Biochemist: Proline is the signature residue of this site, recurring all along the tail of our target, an inorganic pyrophosphatase from Actinomycetes.

The target reads: MGDFFALLDALARGNDLVVDRPRGRPHPRIPEAVYPLDYGHLLGTRGGDGAEVDVFVGSARGLGVVGVLLTTDLAKGDVETKVLLDCTADEIAAARAFCADVLRIGGELVPRPPPSPASSPSPPPSGTR

The starting nanobody reads: EVQLVESGGGLVQPGRSLTLSCAASGFTGSALWEGWYRQAPGKQRELVAAISIVETYYADSVKGRFTISRDNAKNSIYLQMNSLRPEDTALYYCARLSNNSGGDLKMVWGQGTQVTVSS

A model of the two together, with the target as the first chain:
């Protein structure tokens, strides 16, 4: 599979994750802004700003990439994609609310879509061969 | 060994209801997506309904008539099909998308259960 989310999931699995803002840690410049879940980055990757790809890390270990948050930071003048890795529904809501309401950088959720039969080159189950 | 087993198909009259079940076994983690696909004779397989940790999806042709649900304790998904029409006649497949083994995303399919809606 070569779609965006399949590639992003492979990127997350192929690179080490560093959590630099654990759940409960205040934002370094906004002490009231407490991270609702682990936040970090994928070593050896490059995002749009040249820094490593940012990731919110949830508690559903082994689930994979469930979506992304699109953010726009007017102060920095940048647009970023923040990966949602192993996140539960409540953790996604918390990450989105943190970005939108606390950091005020938006947080448009793009959930990983269901697989389409038209987008899959793999043959169907044996009963169709 | 991973497996999906569908049940609940059959022959029903138009306007009636059926519930399909899909039991998953052998999987070691949560699914990214689980869903129901269908294929009628001479037609391509289409996505009917799907469920993830985030949201549900329904094809336009079934919205308001079909409901997908998940029972985590039984590791099963269900498709409640109401107001069935002859156009819903198809072989229905359960499918699961997960990162269950080896790092590659894998789609696992059941064998299918036949639904026939006819007078």
């Amino acid at each position: 599979m070569g779609d965006f989310f399949a590639l992003l999931d492979a990127l997350a699995r192929g690179n080490d994750l560093v959590v630099d803002r654990p759940r409960g840690r205040p934002h370094p410049r906004i002490p009231e802004a407490v991270y609702p879940l682990d936040y970090g980055h994928l070593l050896g990757t490059r995002g749009g700003d040249g820094a490593e790809v940012d990731v919110f890390v949830g508690s559903a270990r082994g689930l994979g990439v469930v979506g992304v948050l699109l953010t726009t930071d007017l102060a920095k003048g940048d647009v970023e994609t923040k990966v949602l890795l192993d996140c539960t529904a409540d953790e996604i809501a918390a990450a989105r609310a943190f970005c939108a309401d606390v950091l005020r950088i938006g947080g448009e959720l793009v959930p990983r879509p269901p697989p389409s039969p038209a987008s899959s080159p793999s043959p169907p189950p044996s009963g169709t061969r | 060994e991973v497996q999906l087993v569908e049940s609940g198909g059959g022959l029903v009259q138009p306007g009636r209801s059926l519930t399909l079940s899909c039991a998953a076994s052998g999987f070691t983690g949560s699914a990214l997506w689980e869903g129901w696909y269908r294929q009628a004779p001479g037609k391509q397989r289409e996505l009917v309904a799907a469920i993830s940790i985030v949201e549900t999806y329904y094809a336009d042709s079934v919205k308001g008539r079909f409901t997908i649900s998940r029972d985590n304790a039984k590791n099963s998904i269900y498709l409640q099909m109401n107001s069935l029409r002859p156009e819903d006649t198809a072989l229905y497949y359960c499918a699961r998308l997960s990162n269950n083994s080896g790092g590659d995303l894998k789609m696992v399919w059941g064998q299918g259960t036949q639904v026939t809606v006819s007078s």

Structural biologist: Every structure and outcome here is computed, not measured. Edits are always to the binder, and numbering is sequential along each chain.

Biochemist: Take S30V+L32T in CDR1. Ser30 grazes target Leu63, while Leu32 rests on target Leu63 and Gly64.

Structural biologist: Predicted binding is essentially unchanged, so the start remains the parent sequence. In a shifted pose, Val30 meets target Leu63, while Thr32 hydrogen-bonds to that residue's backbone and touches target Arg112, perhaps compensating for the lost leucine.

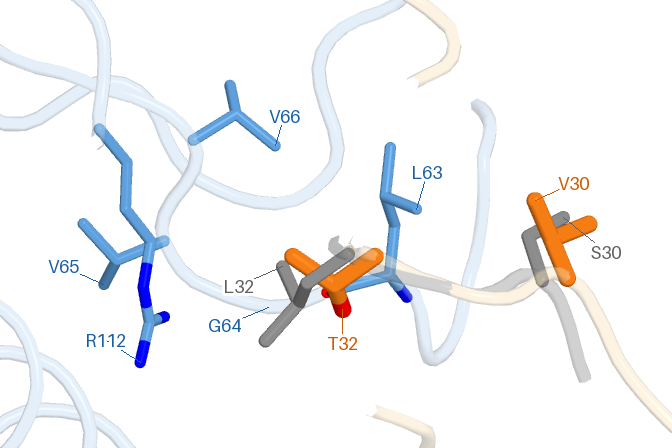
S30V+L32T near target Leu63, Gly64 and Arg112, with old side chains gray, new ones orange and target residues blue. Dashes in these pictures mark polar contacts in a single prediction; the discussion ignores those that don't recur across predictions.

Biochemist: And A31F+E55D? Ala31 brushes target Leu63; Glu55, in CDR2, touches target Pro111.

Structural biologist: This mutant is computed to be neutral and is set aside. Asp55 keeps the proline contact, and Phe31 remains peripheral.

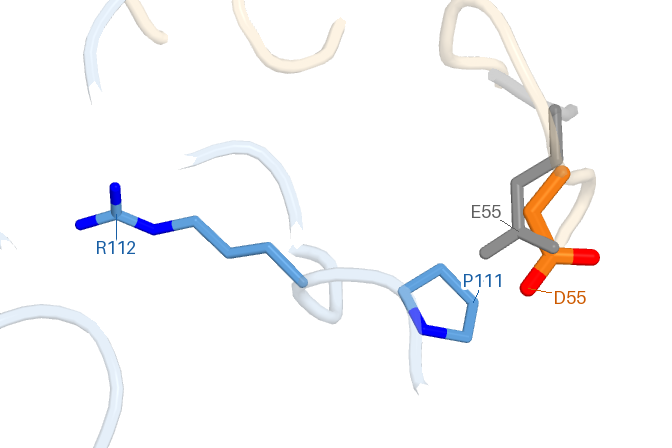
E55D beside target Pro111 and Arg112.

Biochemist: W33F? Trp33 lies along target Arg112 through Pro115, hydrogen-bonding to that stretch's backbone.

Structural biologist: Little change is predicted, and tryptophan stays. Phenylalanine loses the hydrogen bonds but covers the same residues, suggesting that aromatic packing matters more.

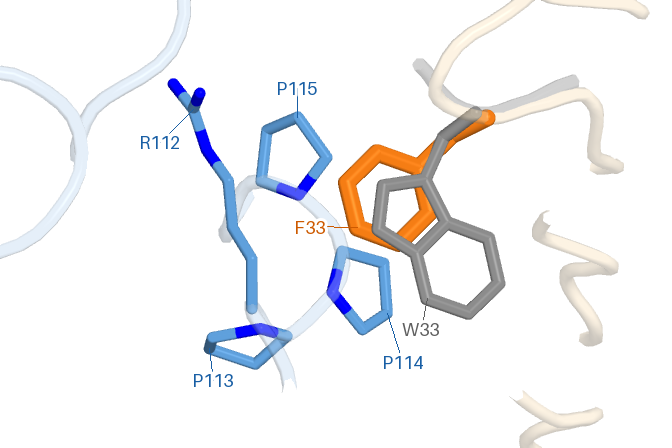
W33F against target Arg112 through Pro115.

Biochemist: L32W+N99Y enlarges that CDR1 leucine and replaces CDR3's Asn99, which hydrogen-bonds to target Asp9 and touches target Arg13.

Structural biologist: The pair is predicted to diminish binding sharply. No reliable pose emerges, so crowding is only a guess, and neither edit can be singled out.

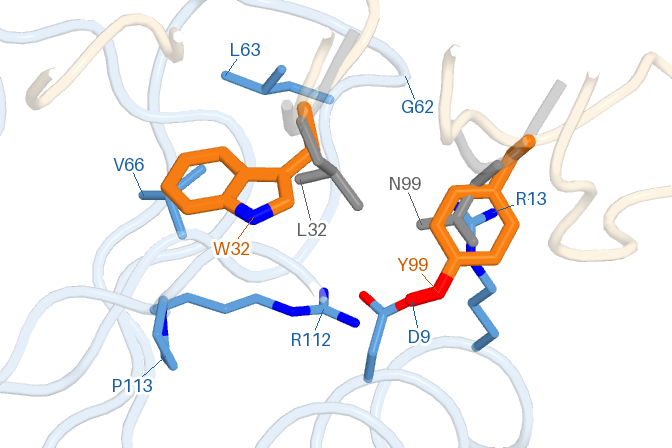
L32W+N99Y with target Asp9, Arg13, Leu63 and Arg112.

Biochemist: What about A50S, where the CDR2 alanine sits against target Pro114?

Structural biologist: It is computed to be strongly unfavorable. The binder's placement is uncertain, but a hydroxyl may be costly to bury against a nonpolar proline ring.

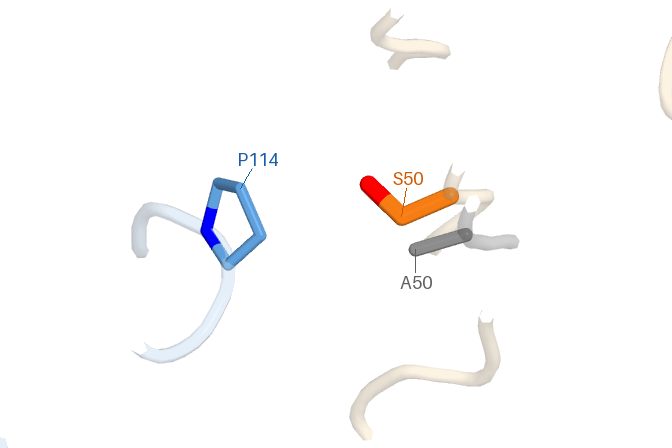
A50S beside target Pro114.

Biochemist: And A31Y, at the alanine skimming target Leu63?

Structural biologist: That is predicted to diminish binding. Without a trustworthy pose, the contacts offer no explanation.

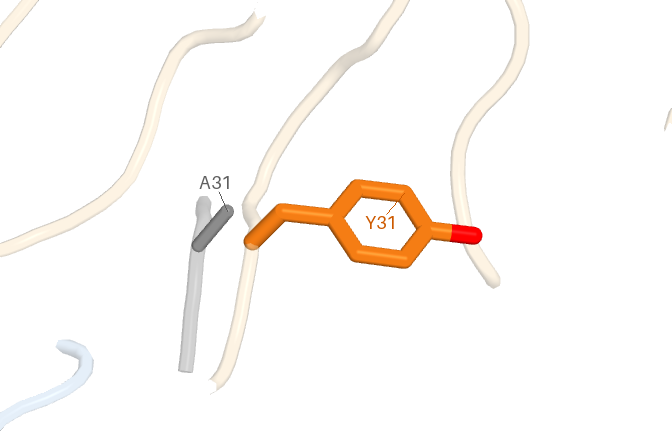
A31Y, with no target residue close enough to draw.

Biochemist: How about S30P+K106Y? Ser30 only brushes target Leu63, and CDR3's Lys106 has no steady partner.

Structural biologist: This mutant is predicted to boost binding and becomes the parent sequence. Pro30 nestles against target Gly62 and Leu63, while Tyr106 finds no lasting contact. Proline may stiffen CDR1, though either edit could be responsible.

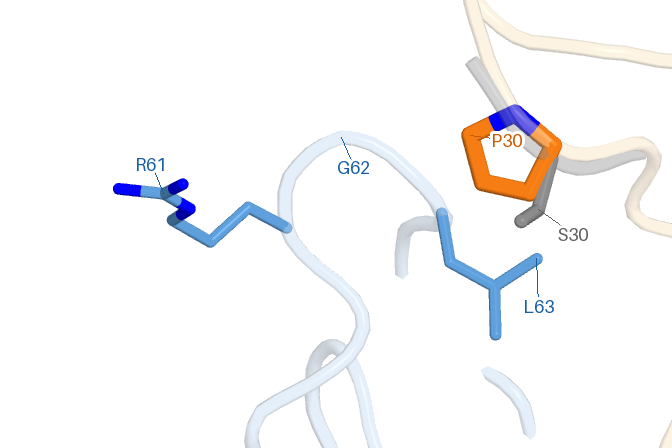
S30P near target Arg61, Gly62 and Leu63.

Biochemist: M107I? In CDR3, Met107 now touches target Pro115 and Pro121.

Structural biologist: The edit is computed to be unfavorable. Isoleucine holds only Pro115, probably because the branched side chain lacks methionine's reach.

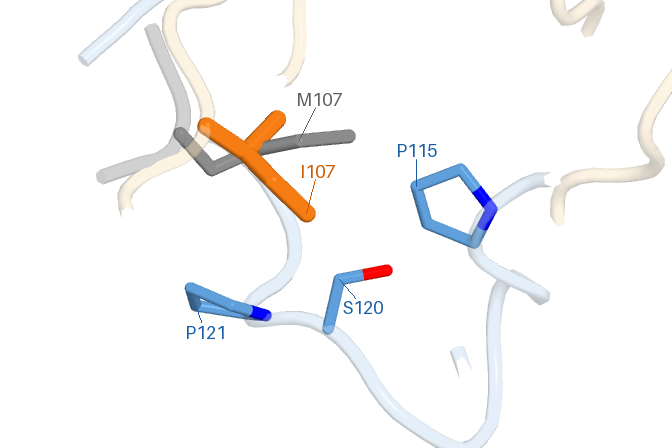
M107I with target Pro115, Ser120 and Pro121.

Biochemist: What does G103Y do? That CDR3 glycine hardly reaches target Arg13.

Structural biologist: It is predicted to boost binding greatly and joins the parent sequence. Tyr103 lies against target Gly62, Gly64 and Asp86, hydrogen-bonding to Asp86 and the Gly62 backbone, while its own backbone bonds to target Arg13. Glycines leave backbone exposed, which plausibly suits a flat ring with a hydroxyl tip.

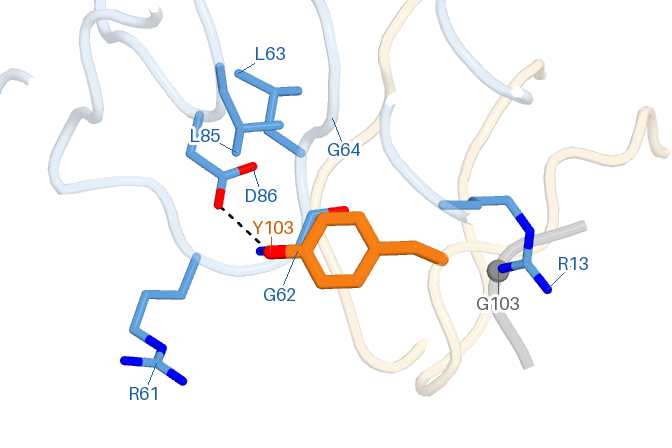
G103Y among target Arg13, Gly62, Gly64 and Asp86.

Biochemist: Then Y103H+M107N, replacing that tyrosine and the methionine on target Pro115 and Pro121?

Structural biologist: Together they are computed to be highly unfavorable. The pose moves, neither new residue holds a steady contact, and binder Asp104 loses its salt bridge to target Arg13. Both replacements may be too short.

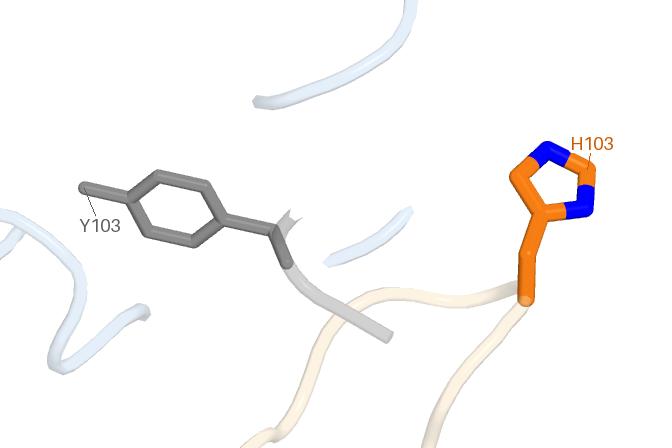
Y103H, with the old binder laid onto the new pose and no target residue close enough to draw.

Biochemist: I53E+Y103K? Ile53, in CDR2, touches target Thr88, and Tyr103 links target Gly62 and Asp86.

Structural biologist: Binding is predicted to diminish steeply. Glu53 keeps its contact and adds a hydrogen bond to the target Ala89 backbone, but Lys103 retains only its backbone bond to target Arg13. Losing the ring is a likely cause, though the glutamate may contribute.

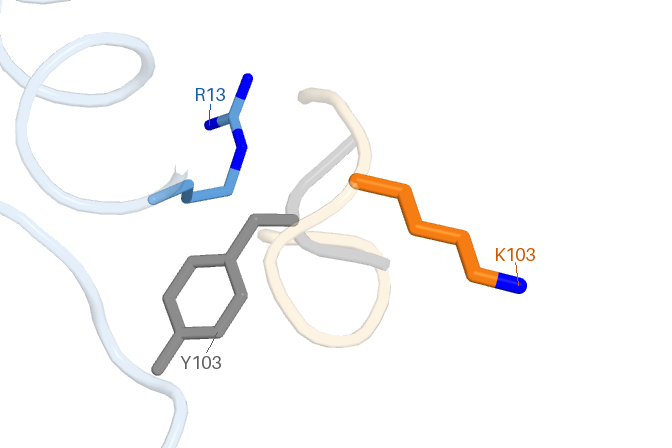
Y103K near target Arg13, with the old binder laid onto the new pose.

Biochemist: Y103G+Y106I removes that same ring along with Tyr106, which grazes target Pro121 and Ser122.

Structural biologist: The mutant is computed to be unfavorable. Gly103 scarcely meets target Arg13, and Ile106 has no stable partner. That fits the predicted benefit of G103Y alone.

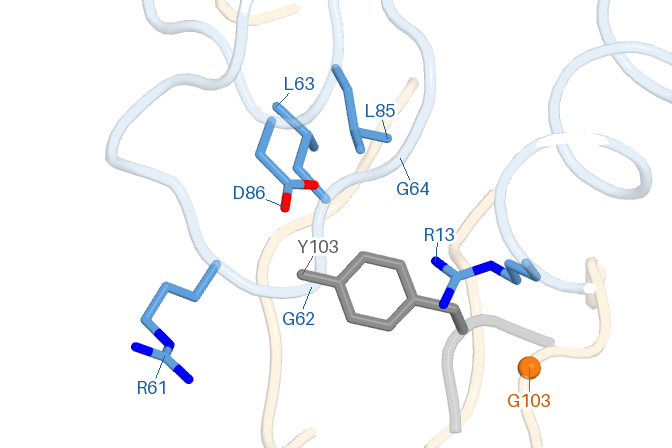
Y103G with target Arg13, Gly62, Gly64 and Asp86.

Biochemist: And Y103H+M107S, at the residues facing target Asp86 and Pro115 respectively?

Structural biologist: These are predicted to diminish binding severely. His103 makes only the backbone bond to target Arg13, and Ser107 loses hold of the prolines. Lost packing at either position could explain it.

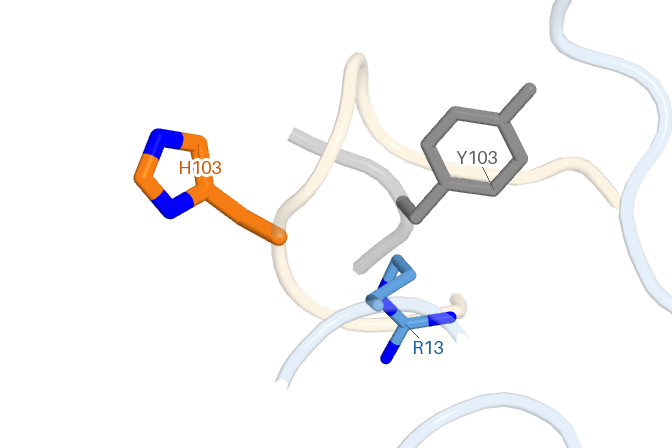
Y103H near target Arg13, with the old binder laid onto the new pose.

Biochemist: P30V+L32E? Pro30 covers target Gly62 and Leu63; Leu32 now contacts target Leu63, Val66 and Arg112.

Structural biologist: The computed effect is very unfavorable, with no dependable pose. Val30 is tolerated alongside Thr32, so I suspect the charge placed beside nonpolar target residues, but that edit is not isolated.

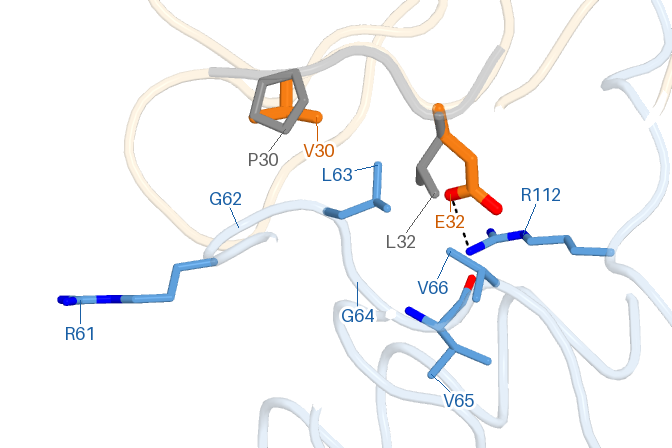
P30V+L32E near target Gly62, Leu63, Val66 and Arg112.

Biochemist: What of L105H, where the CDR3 leucine leans on target Pro121?

Structural biologist: It is predicted to diminish binding substantially. Histidine leaves the proline to hydrogen-bond with target Asp9 and the target Leu63 backbone, while binder Tyr103 loses its bond to target Gly62. The new polar contacts apparently fail to repay those losses.

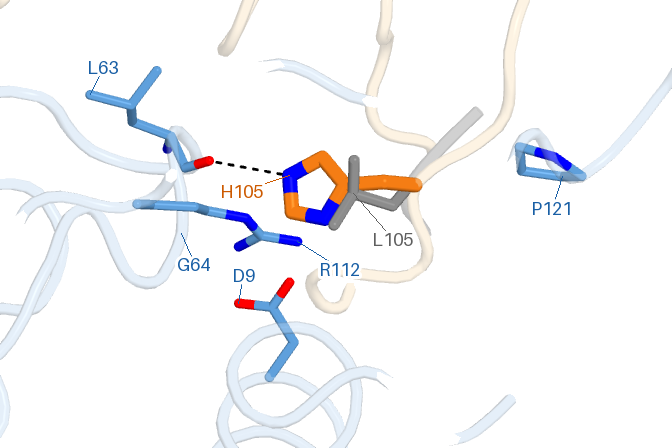
L105H with target Asp9, Leu63 and Pro121.

Biochemist: Y57P+S98Y? Tyr57, in CDR2, touches target Pro114; Ser98, in CDR3, has no consistent contact.

Structural biologist: This pair is computed to be favorable and enters the parent sequence. Pro57 just skims target Pro114, and Tyr98 brushes target Pro124 and Arg129. The benefit may be indirect, since binder Tyr106 gains target Pro123 and Pro124, and binder Met107 gains target Ser120. Neither edit can be credited alone.

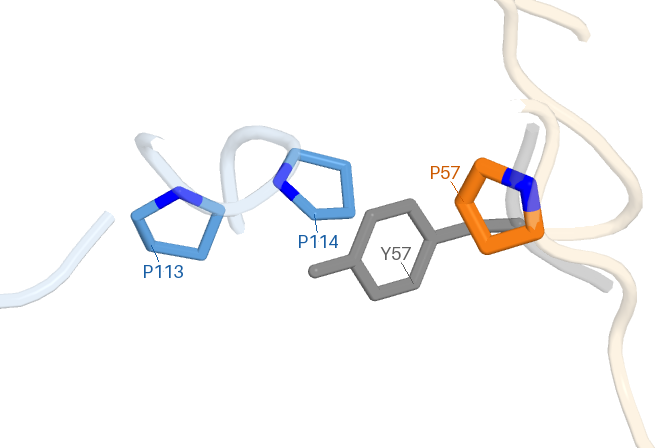
Y57P beside target Pro113 and Pro114.

Biochemist: And M107V? Met107 now spans target Pro115, Ser120 and Pro121, with a backbone-to-backbone hydrogen bond to target Ser122.

Structural biologist: Valine is predicted to diminish binding sharply. It keeps the backbone bond and Pro115 but loses Ser120 and Pro121. Like isoleucine, it seems too short.

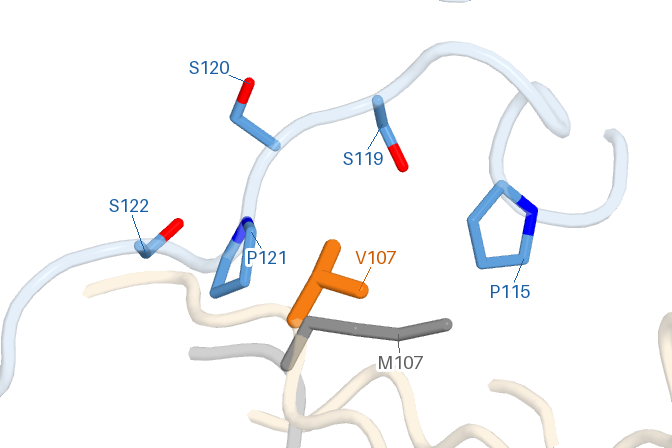
M107V with target Pro115, Ser120, Pro121 and Ser122.

Biochemist: Which design ranks highest overall?

Structural biologist: The one carrying S30P+Y57P+S98Y+G103Y+K106Y, which is computed to be far more favorable than the start and has a confidently modelled interface.

It reads: EVQLVESGGGLVQPGRSLTLSCAASGFTGPALWEGWYRQAPGKQRELVAAISIVETPYADSVKGRFTISRDNAKNSIYLQMNSLRPEDTALYYCARLYNNSGYDLYMVWGQGTQVTVSS

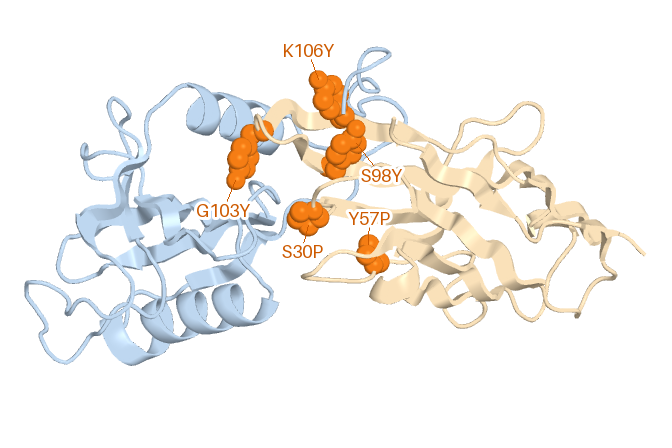
The final complex, with the target pale blue, the binder pale orange and side chains that differ from the start as orange spheres.

Biochemist: So what does this target want from a binder?

Structural biologist: The predictions favor aromatic and nonpolar side chains along its proline-rich tail: a ring at binder position 33, small Ala50, Leu105 and long, flexible Met107. Binder Tyr37 and Tyr106 also line that tail. At the target loops around Gly62 and Asp86, they favor binder Tyr103, which both packs and hydrogen-bonds, with binder Pro30 and Leu32 against target Leu63. Binder Pro30 with Tyr106, and Pro57 with Tyr98, are supported only as pairs.

They argue against giving the binder tyrosine at 31, serine at 50, histidine at 105 or shorter side chains at 107. On evidence from paired edits, they also disfavor replacing its Tyr103 or putting tryptophan or glutamate at 32.